# Swapping side chains in a minibinder against a Clostridium PemK/MazF family toxin

The binder covered a surface formed by helices and neighbouring loops of a Clostridium type II toxin-antitoxin PemK/MazF family toxin, where aromatic and aliphatic side chains lay beside acidic ones. Structures and outcomes alike came from computer prediction, with no laboratory measurement.

Target sequence: MVTKYKDFDVIEDDRSFAWGEIWKVRDALVTLLPTDRVNVPRNIHPCRLIVITQNCEENNNKYFPVIRVAPLASDIKYQQKFDILLKKDIDATGIDKTCMIQMHLEQPMLKKDLFEKVGEVSEDKLYEIIALEADLIGLDLDGQTDNDEE

Starting binder, 91 residues: MSERESLKKAKVHVVDALAVYQIGMNRIEKLYRKTGSKAEARAILEGLLKELDELKEKVKKEVTPEDAARAEKVVAWAKEELRRRFERLTA

In silico complex, binder last:
């Protein structure tokens, strides 16, 4: 069930949000594709971790209630091209086990729905996010010349 | 150096410039919001501007002038955007 707010004044948020922070949201508010479009539903937990993937002035503009995020997943054996591995205590604070950022599932979220900050990713992982964002827009930044182009 | 190698290096330099900007601006914002110190935030800004100047010189040395143009534009943009956001943050 999707939470509805009374009007736009209620969804204003004067808290601070920063790129790379890890927050809890209600799992039901997170879209996981293609999983959410198959007839075998996933388990909906009380919450899911997300990483803030937006780095602009609007993060801290209380009149701009939307922020881009990407969900975390713990099933690392299914890691794919746009998944970024996060090792506990090395690549992020606030995670209790190795997980991955599903960057291809980057999606808008209401700031109001981010209810608990738990940690942040390391700067090395912020570099990986930038590289994957570049790939998503077609820059092809793998850096390897000979094997990929033969 | 082949055209293909030069172009790939230029794309890597574009990402490097964007990384300096994005990670650098994140550091400036977090420090300023925590401390209120414009002086400390400015020190970070000046280091980032120097880093971007060094990257511009690296681009000139490592890629052809034809491939360098976009990377140099991104460096110039990153410097100006850092200055603009710093002024608005600390105003």
């Amino acid at each position: 069930m999707v939470t509805k707010y009374k009007d736009f004044d209620v969804i204003e948020d004067d808290r601070s949000f920063a790129w790379g922070e890890i927050w809890k949201v209600r799992d039901a508010l997170v879209t996981l594709l293609p999983t959410d479009r198959v007839n075998v539903p996933r388990n909906i937990h009380p919450c899911r971790l997300i990483v803030i993937t937006q780095n602009c002035e609007e993060n801290n503009n209380k009149y701009f209630p939307v922020i881009r995020v990407a969900p975390l997943a713990s099933d690392i054996k299914y890691q794919q091209k746009f998944d970024i591995l996060l090792k506990k205590d090395i690549d992020a604070t606030g995670i209790d086990k190795t997980c991955m950022i599903q960057m291809h599932l980057e999606q808008p979220m209401l700031k109001k729905d981010l209810f608990e900050k738990v940690g942040e990713v390391s700067e090395d992982k912020l570099y990986e996010i930038i590289a994957l964002e570049a790939d998503l827009i077609g820059l092809d930044l793998d850096g390897q010349t000979d094997n990929d182009e033969e | 150096m082949s055209e293909r190698e030069s172009l790939k290096k230029a794309k890597v330099h574009v990402v490097d410039a964007l990384a300096v900007y994005q990670i650098g601006m994140n550091r400036i914002e977090k420090l300023y919001r925590k401390t209120g110190s414009k002086a400390e935030a400015r020190a970070i800004l000046e280091g980032l501007l120097k880093e971007l100047d060094e990257l511009k010189e690296k681009v000139k040395k490592e890629v052809t002038p034809e491939d360098a143009a976009r990377a140099e534009k991104v460096v110039a943009w990153a410097k100006e955007e850092l200055r603009r956001r710093f002024e608005r943050l600390t105003a």

Each round was compared with the working design, the best so far. All swaps were in the binder.

## Round 1

The predicted binding call for E3->K and L7->K was a gain, and both were kept. Neither helix 1 position held a steady target contact before or after, though binder N26 gained a hydrogen bond to the backbone of target W19. Added positive charge may have suited the acidic target.

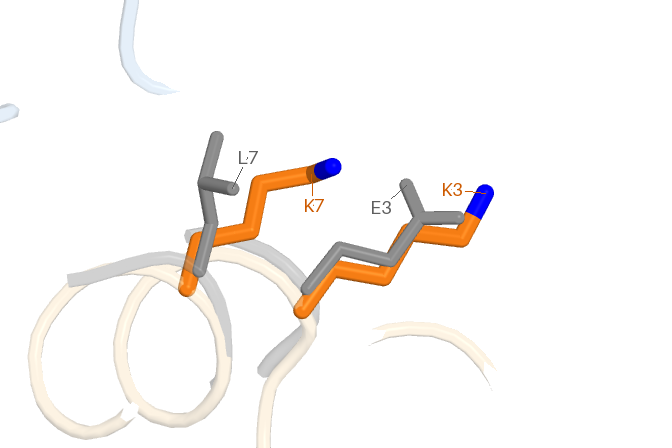
E3->K and L7->K, with old side chains gray and new ones orange; target residues, blue elsewhere, were too distant to draw. Dashes in these pictures mark polar contacts in a single prediction; only those that persist from model to model count as bonds in the text.

## Round 2

With A10->M, Q22->L, S37->D and E87->G, binding was predicted to improve, and all were carried forward. Only position 22, in helix 1, touched the target. Leucine kept glutamine's packing against target W19 and I130 but lost a backbone hydrogen bond to N55. Binder I23 gained contact with target I130, while binder N26 and R84 lost their bonds to target W19 and E57. Leucine plausibly suited its nonpolar neighbours, but its effect was not isolated.

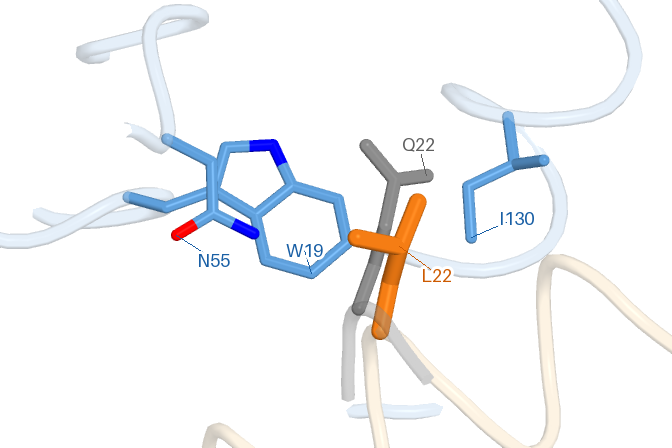
Q22->L beside target W19, N55 and I130.

## Round 3

For K7->L, M10->F, H13->Y and L22->Q, the computed verdict was severe impairment. Glutamine recovered the backbone hydrogen bond to target N55 and still lay against W19 and I130, but the binder shifted. The other positions stayed off the target, and the contacts did not explain the loss.

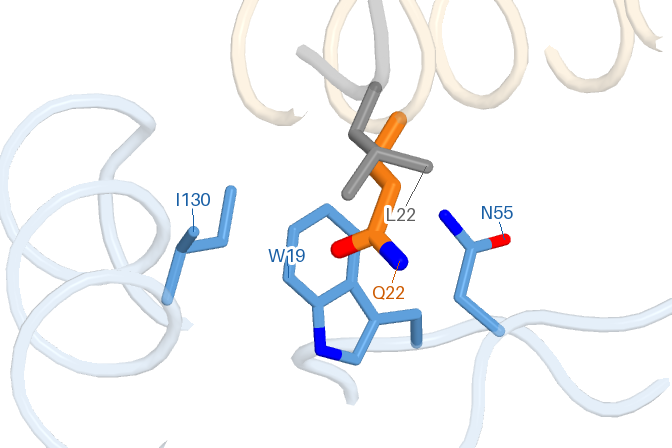
L22->Q beside target W19, N55 and I130.

## Round 4

The predicted outlook for R4->Y and A19->I was strongly negative. In helix 1, R4 had formed salt bridges with target D146 and E149, whereas tyrosine made no lasting contact. Isoleucine at 19 reached target I130 as well as Y127, but the binder moved: its V15 left target Y127 and A131, and its D16 lost a hydrogen bond to Y127. Lost charge pairing and added bulk could both have contributed.

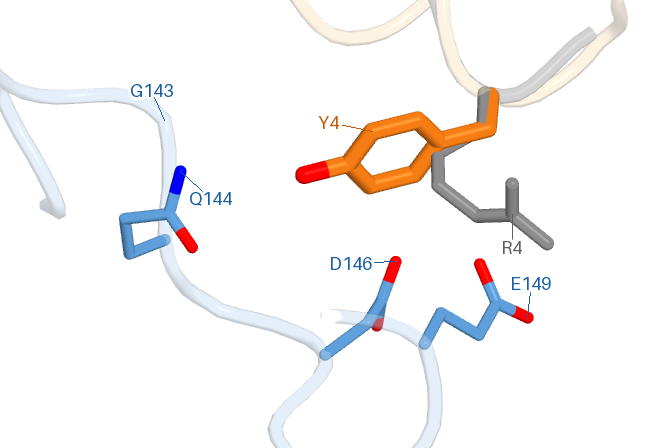
R4->Y near target D146 and E149, with the old binder laid onto the new pose.

## Round 5

What I23->T and R88->S did was sharply reduce predicted binding, leaving no reliable placement of the binder. I23 had nestled among target W19, E123, L126, Y127 and I130, and R88, in helix 3, had paired with target E57. The smaller polar replacements probably gave up both hydrophobic packing and charge attraction.

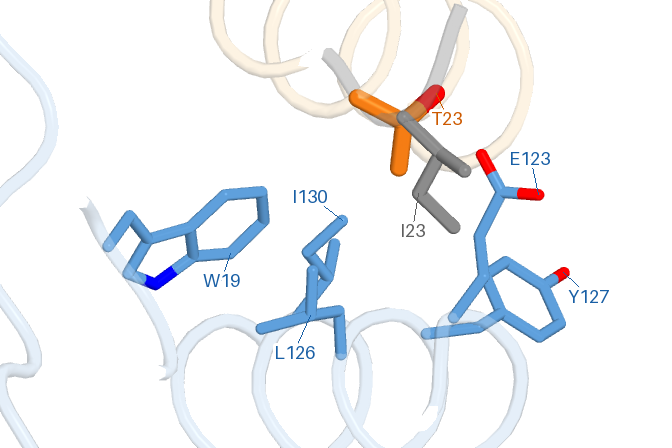
I23->T amid target W19, E123, L126, Y127 and I130.

## Round 6

The modelled call for S2->H and L22->V was a large loss. Position 2, in a loop, stayed clear of the target, and valine touched target W19 and I130 as leucine had. The shorter, branched side chain may have fitted less well or weakened the helix, but the contacts revealed no cause.

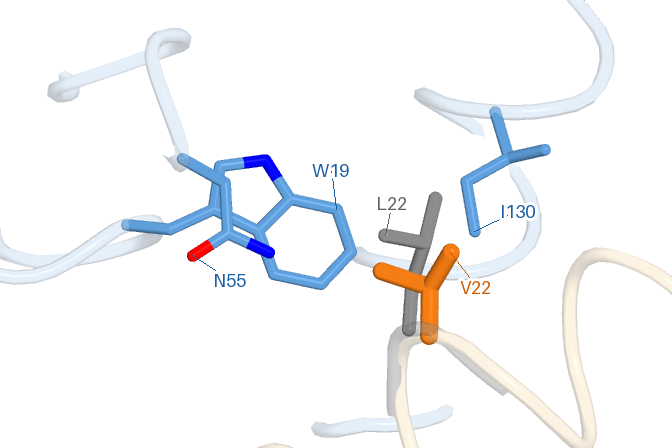
L22->V beside target W19, N55 and I130.

## Round 7

Taking on L18->T and A19->I resulted in a predicted loss of binding. Threonine gave up leucine's glancing contact with target I130. As in round 4, I19 reached target Y127 and I130, the binder shifted, and its V15 and D16 lost their contacts. The repetition suggested that isoleucine was too bulky here, although it was never tried alone.

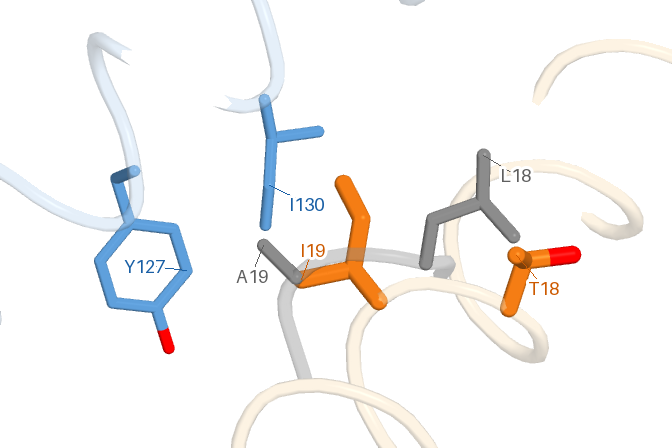
L18->T and A19->I beside target Y127 and I130.

## Round 8

When H13->F and V14->I were introduced, the computed verdict was improvement, and both joined the working design. Position 13 remained off the target, while the longer I14 just brushed target L139. Further along helix 1, L18 settled against target I130 as I23 left it, and L22 gained packing and a backbone hydrogen bond with target N55. The benefit may have come from subtly reseating the helix.

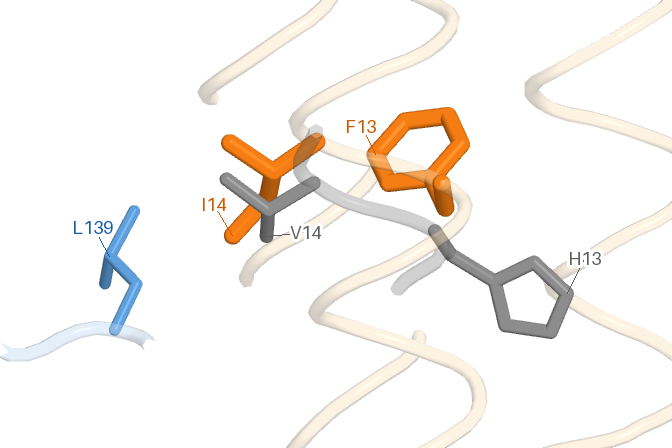
H13->F and V14->I near target L139.

## Round 9

The binding outlook for K7->L and E81->M was computed to be negative. Neither position, in helices 1 and 3 respectively, engaged the target before or after. Binder R84 lost its salt bridge to target E57, while binder K11 gained a hydrogen bond to the backbone of target L139. These mixed, indirect changes gave no clear explanation.

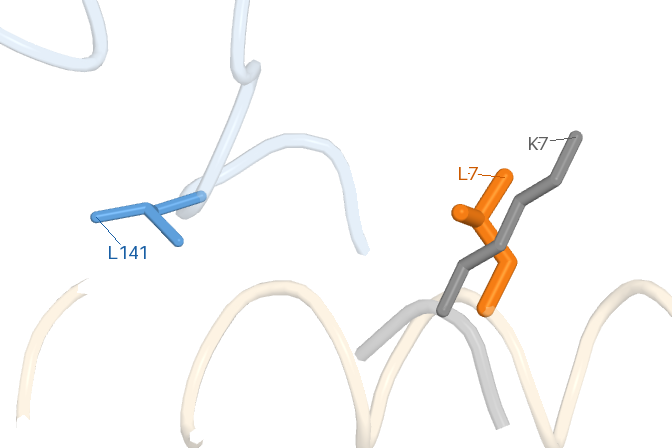
K7->L near target L141.

## Round 10

Together, I23->Y and R88->N greatly reduced predicted binding, and no dependable binding arrangement emerged. Tyrosine may have been too large for isoleucine's place among target W19, E123, L126 and Y127, and neutral asparagine could not replace the salt bridge to target E57. As in round 5, the two effects were inseparable.

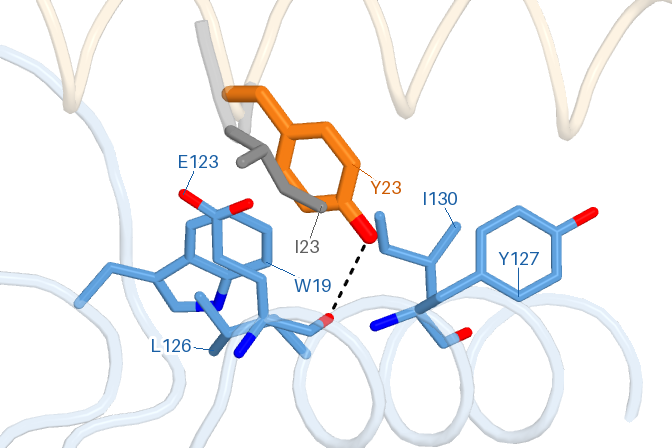
I23->Y amid target W19, E123, L126, Y127 and I130.

## Round 11

The predicted call for D16->R and N26->W was a loss. Arginine dropped aspartate's hydrogen bond to target Y127. Tryptophan traded the hydrogen bond to the target W19 backbone for packing against W19, E123 and L126. Binder V15 also left target Y127 and A131, and binder R85 lost a hydrogen bond to target N55. The new packing apparently did not compensate.

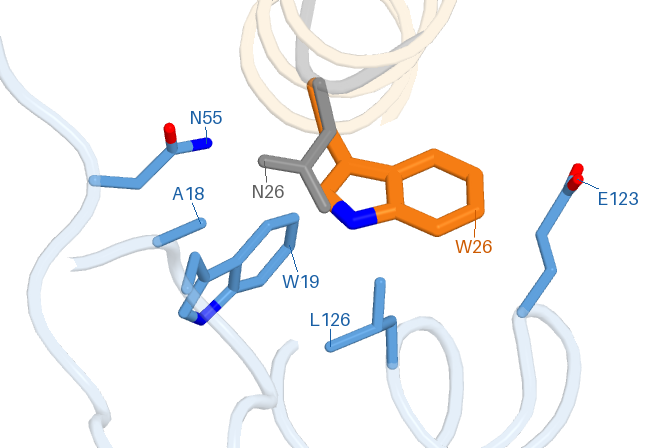
D16->R was accompanied by N26->W, shown here beside target W19, E123 and L126.

## Round 12

With E40->K in helix 2 and V75->I in helix 3, binding was expected to weaken. Neither position contacted the target in either form, yet binder L18 and L22 lost the contacts with target I130 and N55 gained in round 8. Any effect was presumably indirect, and added positive charge was evidently no guarantee of improvement.

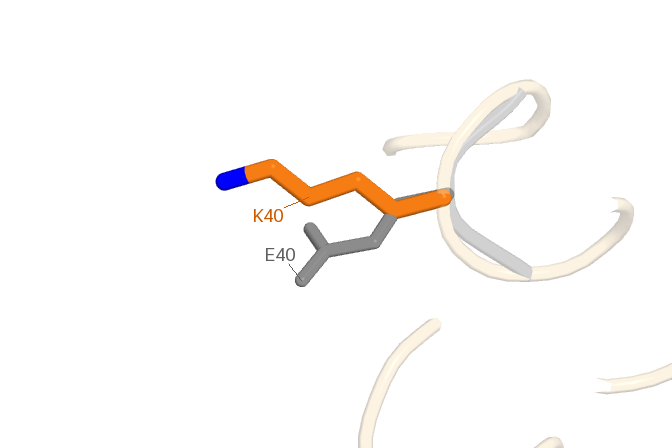
E40->K, with the old binder laid onto the new pose and no target residue near enough to draw.

## Round 13

The modelled verdict on K7->L and N26->Q was impairment. Position 7 again stayed off the target. Glutamine preserved the hydrogen bond to the target W19 backbone, but binder L22 lost its hold on target N55, and binder R88 replaced R85 in packing against target E57. The longer amide may have nudged the helix, though K7->L had also appeared in other setbacks.

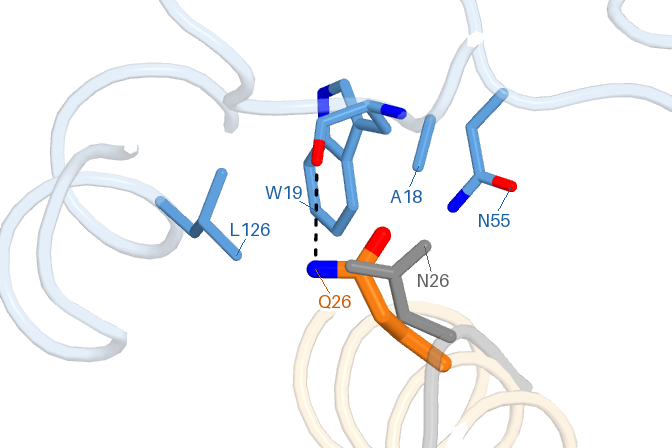
N26->Q beside target A18, W19, N55 and L126.

## Round 14

For N26->T and R88->Y, the predicted outlook was strongly negative. Threonine only grazed target W19 and N55, losing the hydrogen bond to the W19 backbone. Tyrosine forfeited the salt bridge to target E57, and binder R85 lost a hydrogen bond to target N55. Weakening polar anchors on both helices probably explained the decline.

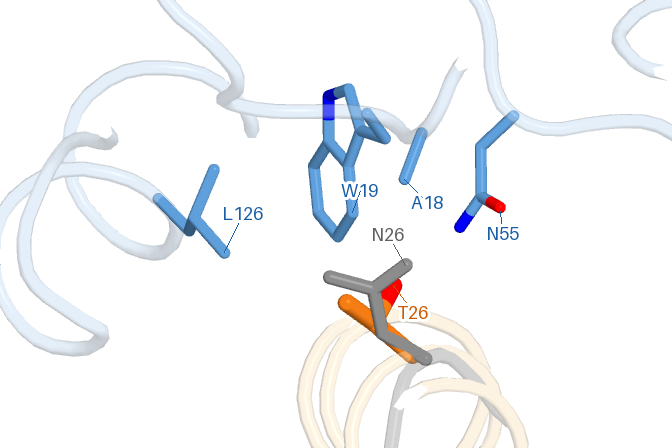
N26->T beside target A18, W19, N55 and L126.

## Round 15

What V15->I, L22->Y, I23->V and K30->V did was cut predicted binding steeply, leaving the binder's position uncertain. V15 had rested on target Y127 and A131, L22 on W19 and N55, and I23 between W19 and the target helix, while K30 had paired with target E120. The swaps resized the nonpolar contacts and removed a charge, so none could be blamed individually.

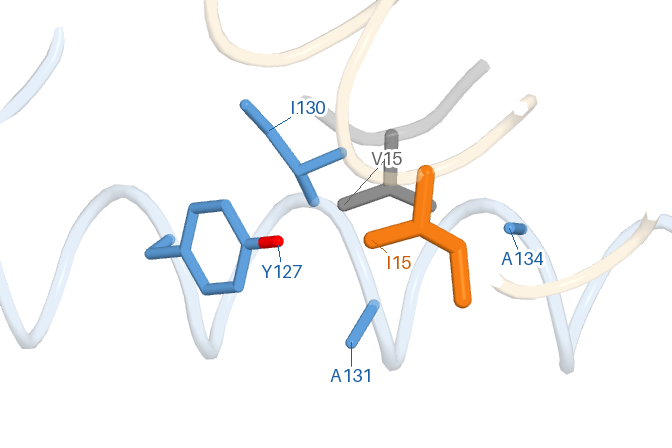
V15->I beside target Y127, I130, A131 and A134.

## What the predictions favored

The best design was that of round 8, carrying E3->K, L7->K, A10->M, H13->F, V14->I, Q22->L, S37->D and E87->G. It was predicted to bind far better than the start, with a confidently modelled interface.

Final binder: MSKRESKKKMKVFIVDALAVYLIGMNRIEKLYRKTGDKAEARAILEGLLKELDELKEKVKKEVTPEDAARAEKVVAWAKEELRRRFGRLTA

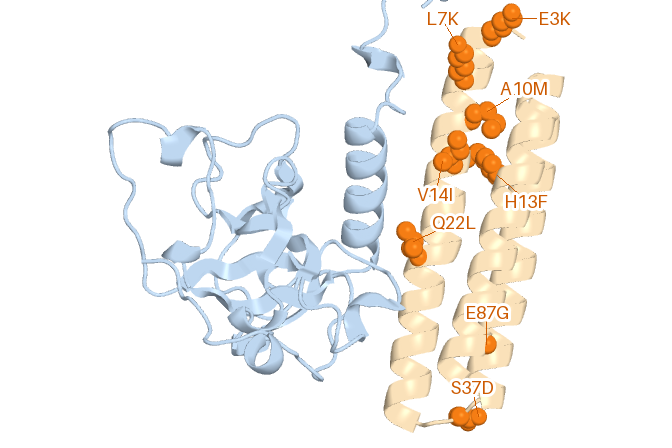
The final complex, with the target pale blue, the binder pale orange and side chains differing from the start as orange spheres.

The predictions favored a closely fitted nonpolar stripe on binder helix 1: V15 against target Y127 and A131, L18 against I130, a small A19 against Y127, L22 against W19 and N55, and I23 among W19, E123, L126 and Y127. Short polar side chains flanked it, with binder D16 bonding to target Y127 and binder N26 to the target W19 backbone.

Around this stripe, the favored design set positive side chains against target acids. Binder R4, R27 and K30 paired with target D146, E123 and E120 respectively, and binder K11 lay against target L139 and D140. On helix 3, R84 and R88 paired with target E57, while R85 hydrogen-bonded to target N55.

Because swaps always came in groups, the evidence for individual positions remained tentative. The predictions argued against enlarging A19, resizing L22 or I23, replacing D16 or N26, restoring leucine at position 7, and removing the positive charge of R4, K30 or R88.